The target was a carboxymuconolactone decarboxylase-like domain-containing protein, and the binder was a helical minibinder of 80 residues.

Target sequence: MSKLPTPYQEFARKHKAVWKAYDELGAACHRSGPLAPKVRELVKLGMAVGARMEGAVHAHTRRALEVGATPDEIRHAVLLAVTTLGFPTTMAVLTWVEDILRPRKGSRARRR

Starting binder: MSDEERLDRLIRTFERFEREVRKINPELAEFARANIAGFREAQEEGRYKDGLEAVDYALDLVAERFGEEALELFERLERE

A model of the two together, with the target as the first chain:
């Protein structure tokens, strides 16, 4: 399982211009069709799940929260992979989603 | 207070928050609207704990992306 720095994170740091062009391509893909932002992010999460890319799963979980997906909607999107990727693989990927959903809840929520 | 009542109060506070920031910070207002839609969907489907968790994450993101001052505004409205 990948550590905190992922290939994408290291690449972006070392090759900023290439990463910028890649990011702009992603933005163009987002604009090129009628899917609502929440639907787009959940689809991208599913793609990251299928590709078993931990960093992308983290990123799209965060982006989904930003556009109004709820934690259970995000968990549900992962669970849909059980019949495609198999139960053990899906459970492993679910832990990556929980990395985002569990740690953020403690410190900021308590200040309210 | 029940989870249903807690969620309903938080949604109403978030709606007031969106109105307060609408002309000041359009990006924050857009963020708020998207999240309010998600909270409302959870509420309508009886997923109250899911909605409450969603509110917690949304408020963490308010502070992270838009600053502690934005979170403080929400908290002031919550006390009213």

The site centred on the target's Leu65 to Arg75, where exposed nonpolar side chains mixed with the acidic Glu66, Asp72 and Glu73. Lys38 lay nearby, as did Leu101 and an arginine-rich tail. All structures were computed rather than measured, and each effect came from comparing predicted interfaces. Each mutant was built on the parent, meaning the best design up to that point.

## D60W+E64Y

On binder helix 3, Asp60 grazed target Arg104 and Arg108, and Glu64 formed a salt bridge with Arg104. Swapped into the parent, D60W+E64Y severely impaired predicted binding. The complex could not be modelled reliably, but replacing acids with aromatics probably cost attraction to the basic tail.

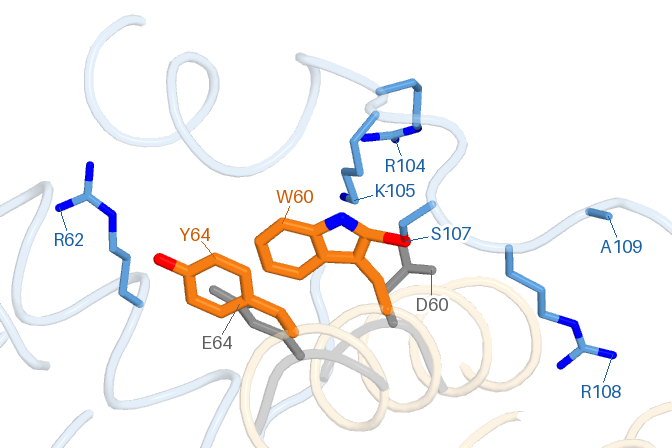
D60W+E64Y, with old side chains in gray, new ones in orange and target residues, including Arg104 and Arg108, in blue. In every panel, a dashed line is a polar contact in that particular model; the text goes by what most predictions agree on, which may be fewer bonds.

## E64H

This swap changed only binder Glu64, the partner of target Arg104. With the parent as the baseline, E64H lowered predicted affinity. The histidine's placement was uncertain. Being mostly neutral, it presumably could not maintain the salt bridge.

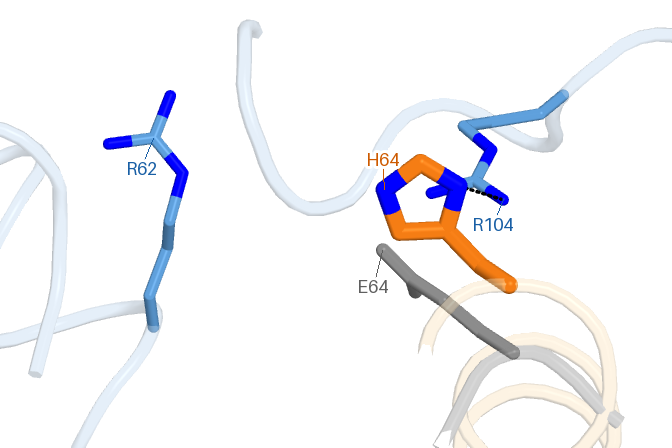
E64H beside target Arg62 and Arg104.

## A54L

Ala54, on binder helix 3, rested against target Thr70. The A54L mutant was predicted to lose a great deal of affinity. No dependable binding geometry emerged, though a space that suited a methyl group may have been too tight for leucine.

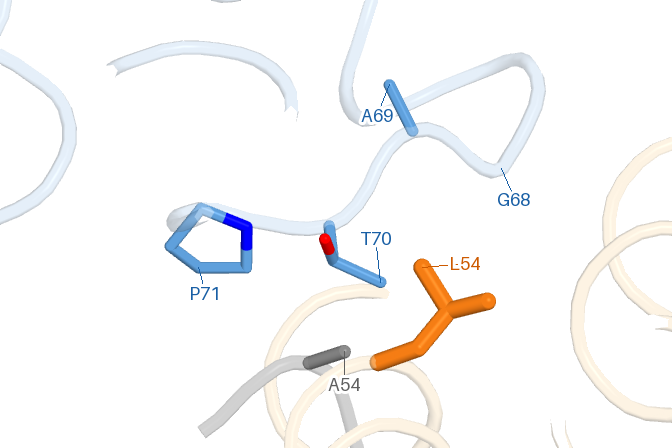
A54L with target Gly68 through Pro71.

## D50S+A54G

Binder Asp50 hydrogen-bonded to target Thr70 and the backbone of Asp72, while Ala54 also touched Thr70. Modelled engagement of the target by D50S+A54G waned sharply. The new contacts were unresolved. Serine may have been too short for those bonds, and glycine may have loosened both packing and helix, but their effects could not be separated.

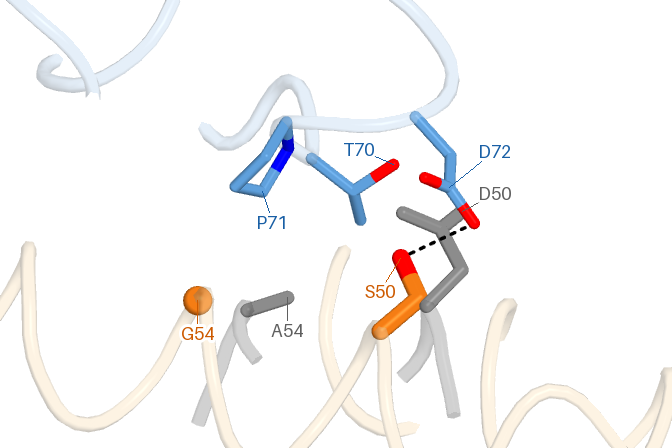
D50S+A54G with target Thr70, Pro71 and Asp72.

## E64F

Here phenylalanine replaced the binder glutamate that paired with target Arg104. The predicted binding outlook for E64F was negative. The mutant could not be placed with confidence, but alongside histidine and tyrosine it suggested that this position needed its negative charge.

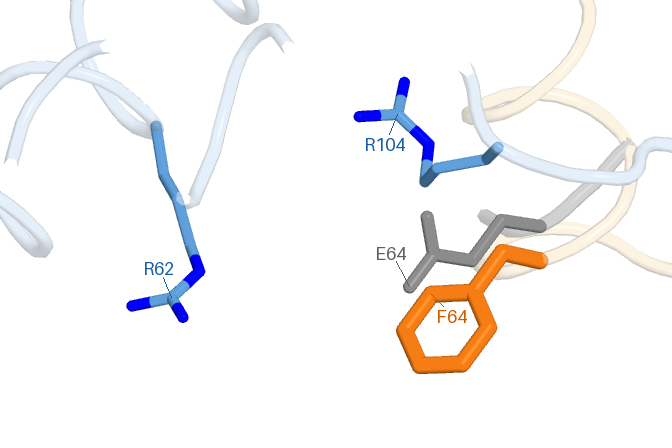
E64F near target Arg62 and Arg104.

## E53F

Glu53, on binder helix 3, lay against target Pro71 and formed a salt bridge with Arg75, close to the like-charged Asp72. Introduced into the parent, E53F impaired computed binding. Where the ring would sit was unclear. The salt bridge was probably worth more than any relief from repulsion.

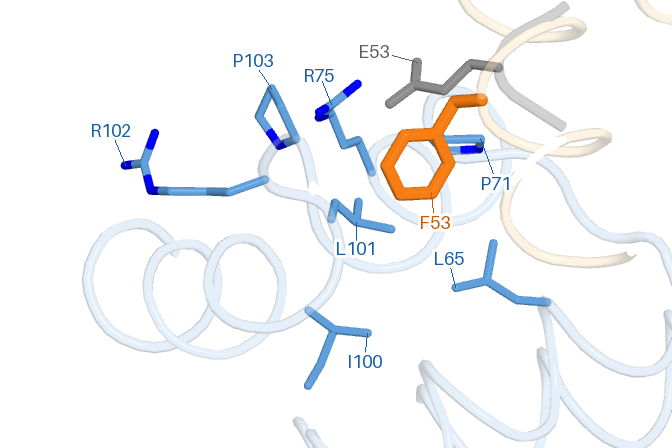
E53F with target residues including Pro71, Arg75 and Leu101.

## L61F

Leu61, on binder helix 3, nestled against target Leu65 and Glu66. Relative to the parent, L61F reduced expected affinity. No reliable complex was obtained. Both side chains are hydrophobic, so the ring's size or rigidity was the likelier problem.

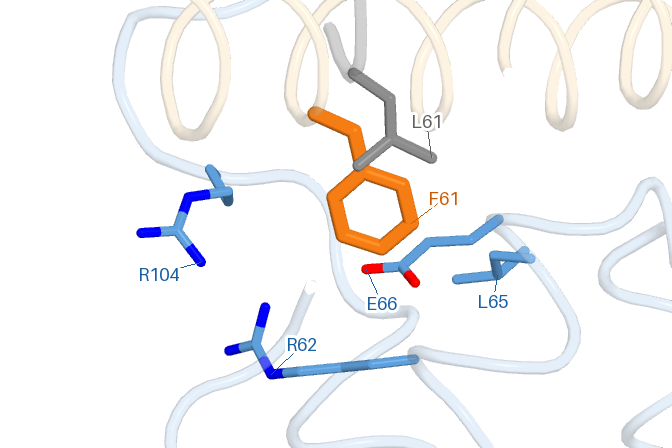
L61F with target Arg62, Leu65, Glu66 and Arg104.

## A34L+N35M

On binder helix 2, Ala34 touched target Val67, and Asn35 hydrogen-bonded to the backbone of target Glu66. The A34L+N35M mutant lost much of its predicted affinity. Its arrangement on the target was uncertain. Methionine cannot donate the amide's hydrogen bond, which may have mattered, although leucine could also have contributed.

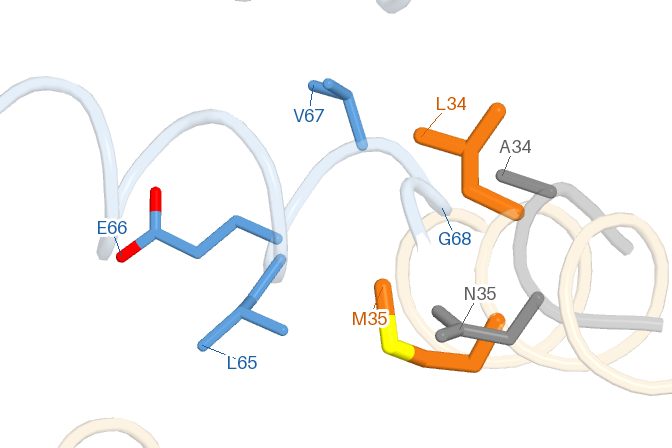
A34L+N35M along target Leu65 through Gly68.

## Y57I

Tyr57, on binder helix 3, contacted target Pro71 and Leu101 and hydrogen-bonded to the backbone of Leu101 and Arg102. Predicted engagement by Y57I intensified greatly, and this mutant became the parent.

Ile57 gave up the hydrogen bonds but reached target Leu65 as well as Pro71 and Leu101, suggesting that a compact, branched hydrocarbon fitted this nonpolar patch better. Elsewhere, binder Asp60 and Glu68 gained salt bridges to target Arg104, as did binder Glu75 to Arg108. Binder Leu61 lost its packing, and Asn35 its bond to target Glu66, so some of the benefit may have come from the binder settling differently.

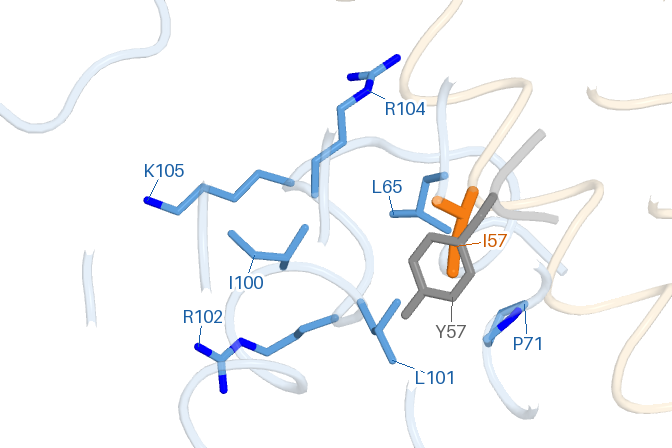
Y57I among target residues including Leu65, Pro71 and Leu101.

## N35Y+A54Q

In the new parent, binder Asn35 bonded to the backbone of target Leu65, and Ala54 sat against target Thr70 and Pro71. The computed binding outlook for N35Y+A54Q was strongly negative. No trustworthy structure resulted. Glutamine may have crowded position 54, as suspected for leucine, while tyrosine may have disrupted the backbone bond.

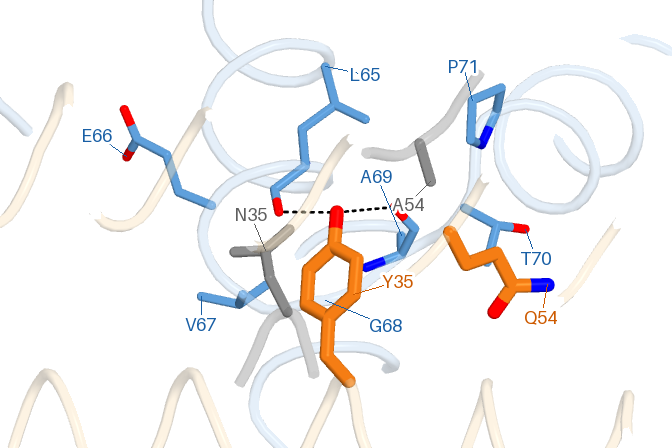
N35Y+A54Q along target Leu65 through Pro71.

## A34Y+N35Q

Binder Ala34 still touched target Val67, next to Asn35 and its bond to target Leu65. Swapped into the parent, A34Y+N35Q boosted predicted binding, and both swaps were carried forward with Y57I.

Tyr34 covered target Pro37 as well as Val67, and Gln35 hydrogen-bonded to the backbones of Leu65 and Glu66. The broader packing and longer amide probably outweighed the loss of the salt bridges from binder Asp60 and Glu68 to target Arg104. Neither swap was tested alone.

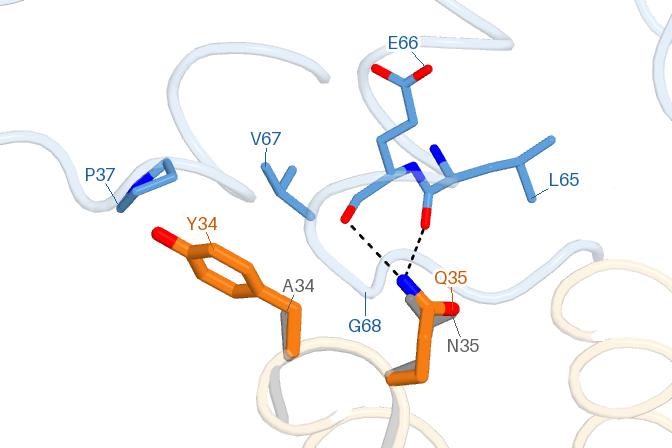
A34Y+N35Q with target Pro37 and Leu65 through Gly68.

## R47E+R65N

Arg47, in a binder loop, hydrogen-bonded to target Thr70 and paired with Glu73. Arg65, on binder helix 3, lay against target Glu66 in a salt bridge. With the parent as the baseline, R47E+R65N lowered modelled affinity steeply. Glu47 faced the like charge of target Asp72, and Asn65 only brushed Glu66. This acidic stretch apparently favored positive partners.

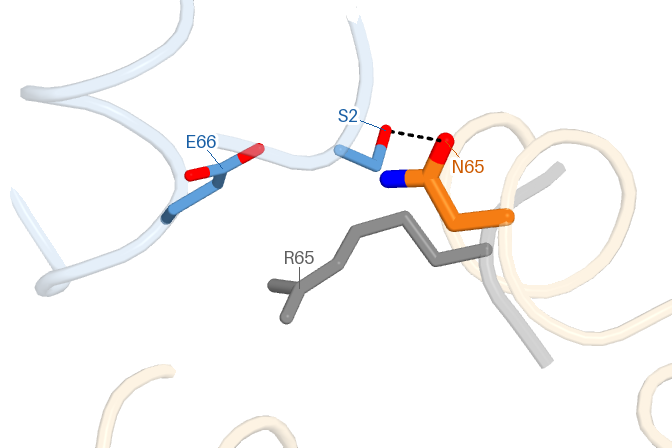
The R65N swap with target Ser2 and Glu66.

## A37K+F39L

Neither Ala37 nor Phe39, on binder helix 2, made lasting contact with the target. The A37K+F39L mutant roughly kept its predicted affinity and was not adopted. The new side chains also stayed clear of the target, which probably explained the indifference.

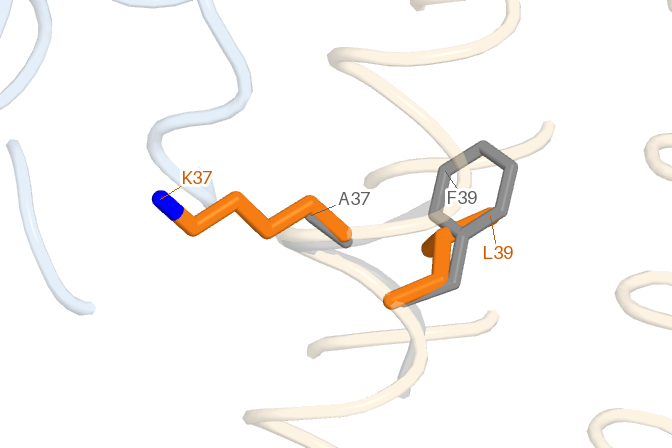
A37K+F39L, with no target residue near enough to draw.

## Y34F+D60F

Binder Tyr34 lay over target Pro37 and Val67, and Asp60 leaned on target Arg104. Computed engagement by Y34F+D60F waned markedly.

Phe34 kept the tyrosine's packing partners, whereas Phe60 met target Ser107 instead of Arg104. Binder Ile57 traded target Pro71 for Arg104, binder Asp56 left Ala109, and binder Leu71 reached Arg111. These shifts hinted at a disturbance along the tail from position 60, though a role for the missing hydroxyl could not be excluded.

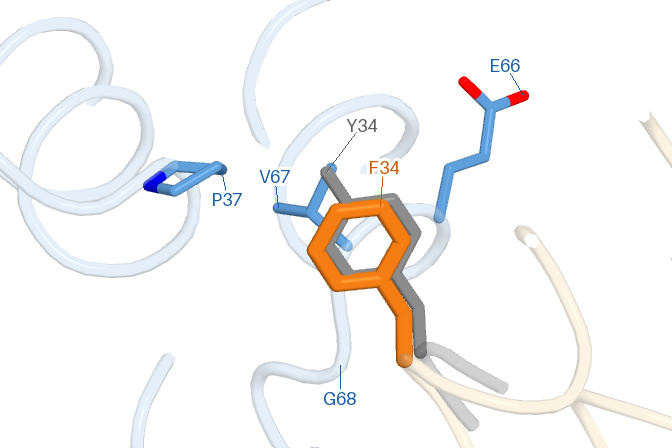
The Y34F swap with target Pro37, Glu66, Val67 and Gly68.

## Q35V+E41K

On binder helix 2, Gln35 bonded to the target backbone at Leu65 and Glu66, and Glu41 paired with target Lys38 near Glu73. The predicted binding outlook for Q35V+E41K was unfavorable.

Val35 scarcely reached the target, while Lys41 paired with Glu73 but sat near Lys38. Binder Asp60 gained a salt bridge to target Arg108 as Glu78 lost its own, and binder Asp56 and Ile57 parted from Ala109 and Pro71, respectively. Since position 41 merely exchanged partners, the lost backbone bonds seemed the likelier cause.

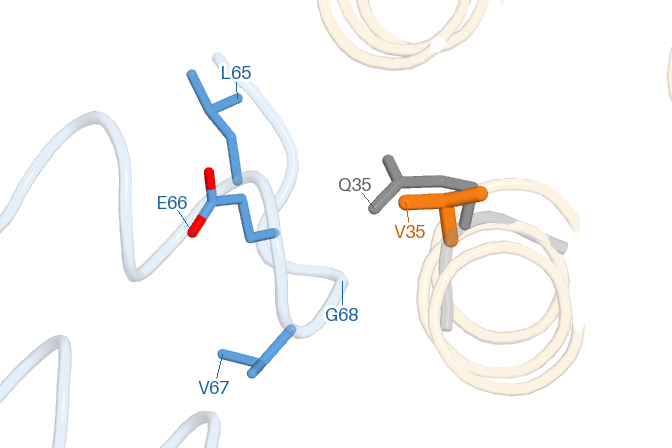
The Q35V swap beside target Leu65 through Gly68.

## R47L

This swap isolated binder Arg47, which held target Thr70 and Glu73. Placed in the parent, R47L weakened predicted binding. Leu47 found no consistent partner, supporting the idea that arginine's reach, charge and hydrogen bonding suited this spot.

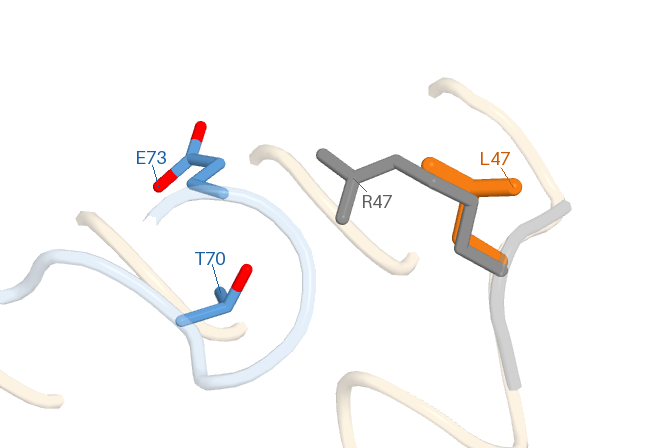
R47L with target Thr70 and Glu73.

## R6K

Arg6, on binder helix 1, lay near the similarly charged target Arg112. Compared with the parent, R6K kept expected affinity at about baseline and was not retained. Lys6 made no persistent contact, so the original repulsion was probably minor.

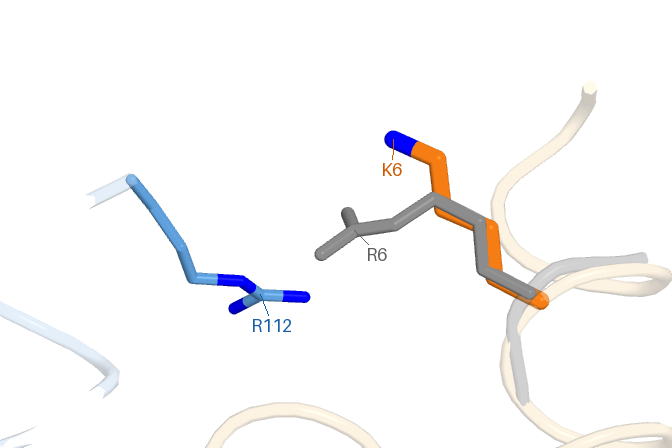
R6K with target Arg112.

## D50N+I57W

Binder Asp50 bonded to target Thr70 and the Asp72 backbone, and Ile57 occupied the patch of target Leu65, Pro71 and Leu101. The D50N+I57W mutant suffered a large loss of predicted affinity.

Asn50 preserved the hydrogen bonds. Trp57 left Pro71, added Ile100 and Arg104, and bonded to the Leu101 backbone. Binder Asp60 and Leu61 also gained contacts, but Arg47 lost target Thr70 and Glu73, and Arg65 lost its salt bridge to Glu66. The bulky ring may have displaced the binder from those polar anchors, although D50N could have shared the responsibility.

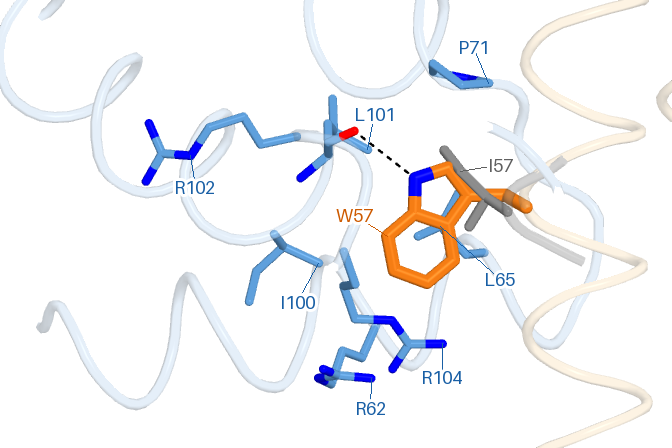
The I57W swap with target residues including Leu65, Pro71, Ile100, Leu101 and Arg104.

## Overall picture

The best design was Y57I+A34Y+N35Q, with a confidently modelled interface and far better predicted binding than the start.

Final binder: MSDEERLDRLIRTFERFEREVRKINPELAEFARYQIAGFREAQEEGRYKDGLEAVDIALDLVAERFGEEALELFERLERE

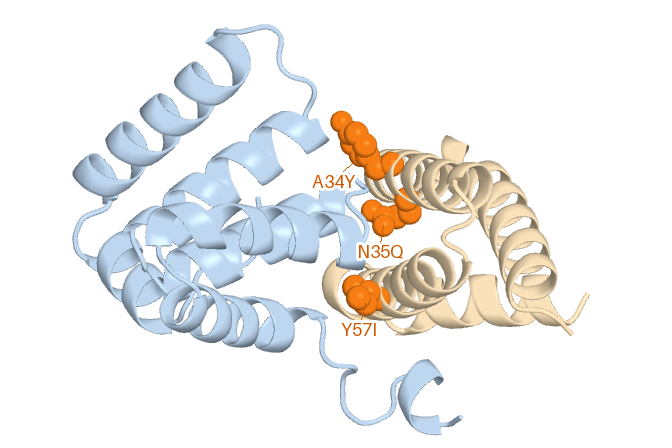
The final complex, with the target in pale blue, the binder in pale orange and side chains that differ from the start as orange spheres.

The predictions favored a compact hydrophobic side chain at binder position 57, facing target Leu65, Pro71 and Leu101, and alanine at 54 against Thr70. They also favored tyrosine at 34, over target Pro37 and Val67, together with glutamine at 35 bonding to the target backbone. Around these, the preferred binder kept the hydrogen bonds of Asp50 and offered complementary charges: Arg47 and Arg65 for target Glu73 and Glu66, and Glu53 and Glu64 for target Arg75 and Arg104.

The predictions argued against large aromatics at 57, added bulk at 54, and removing the charge at 47, 53 or 64. Phenylalanine at 61 fared poorly in the starting binder. Aromatics at 60 and side chains without an amide at 35 also looked worth avoiding, though that evidence came only from paired swaps.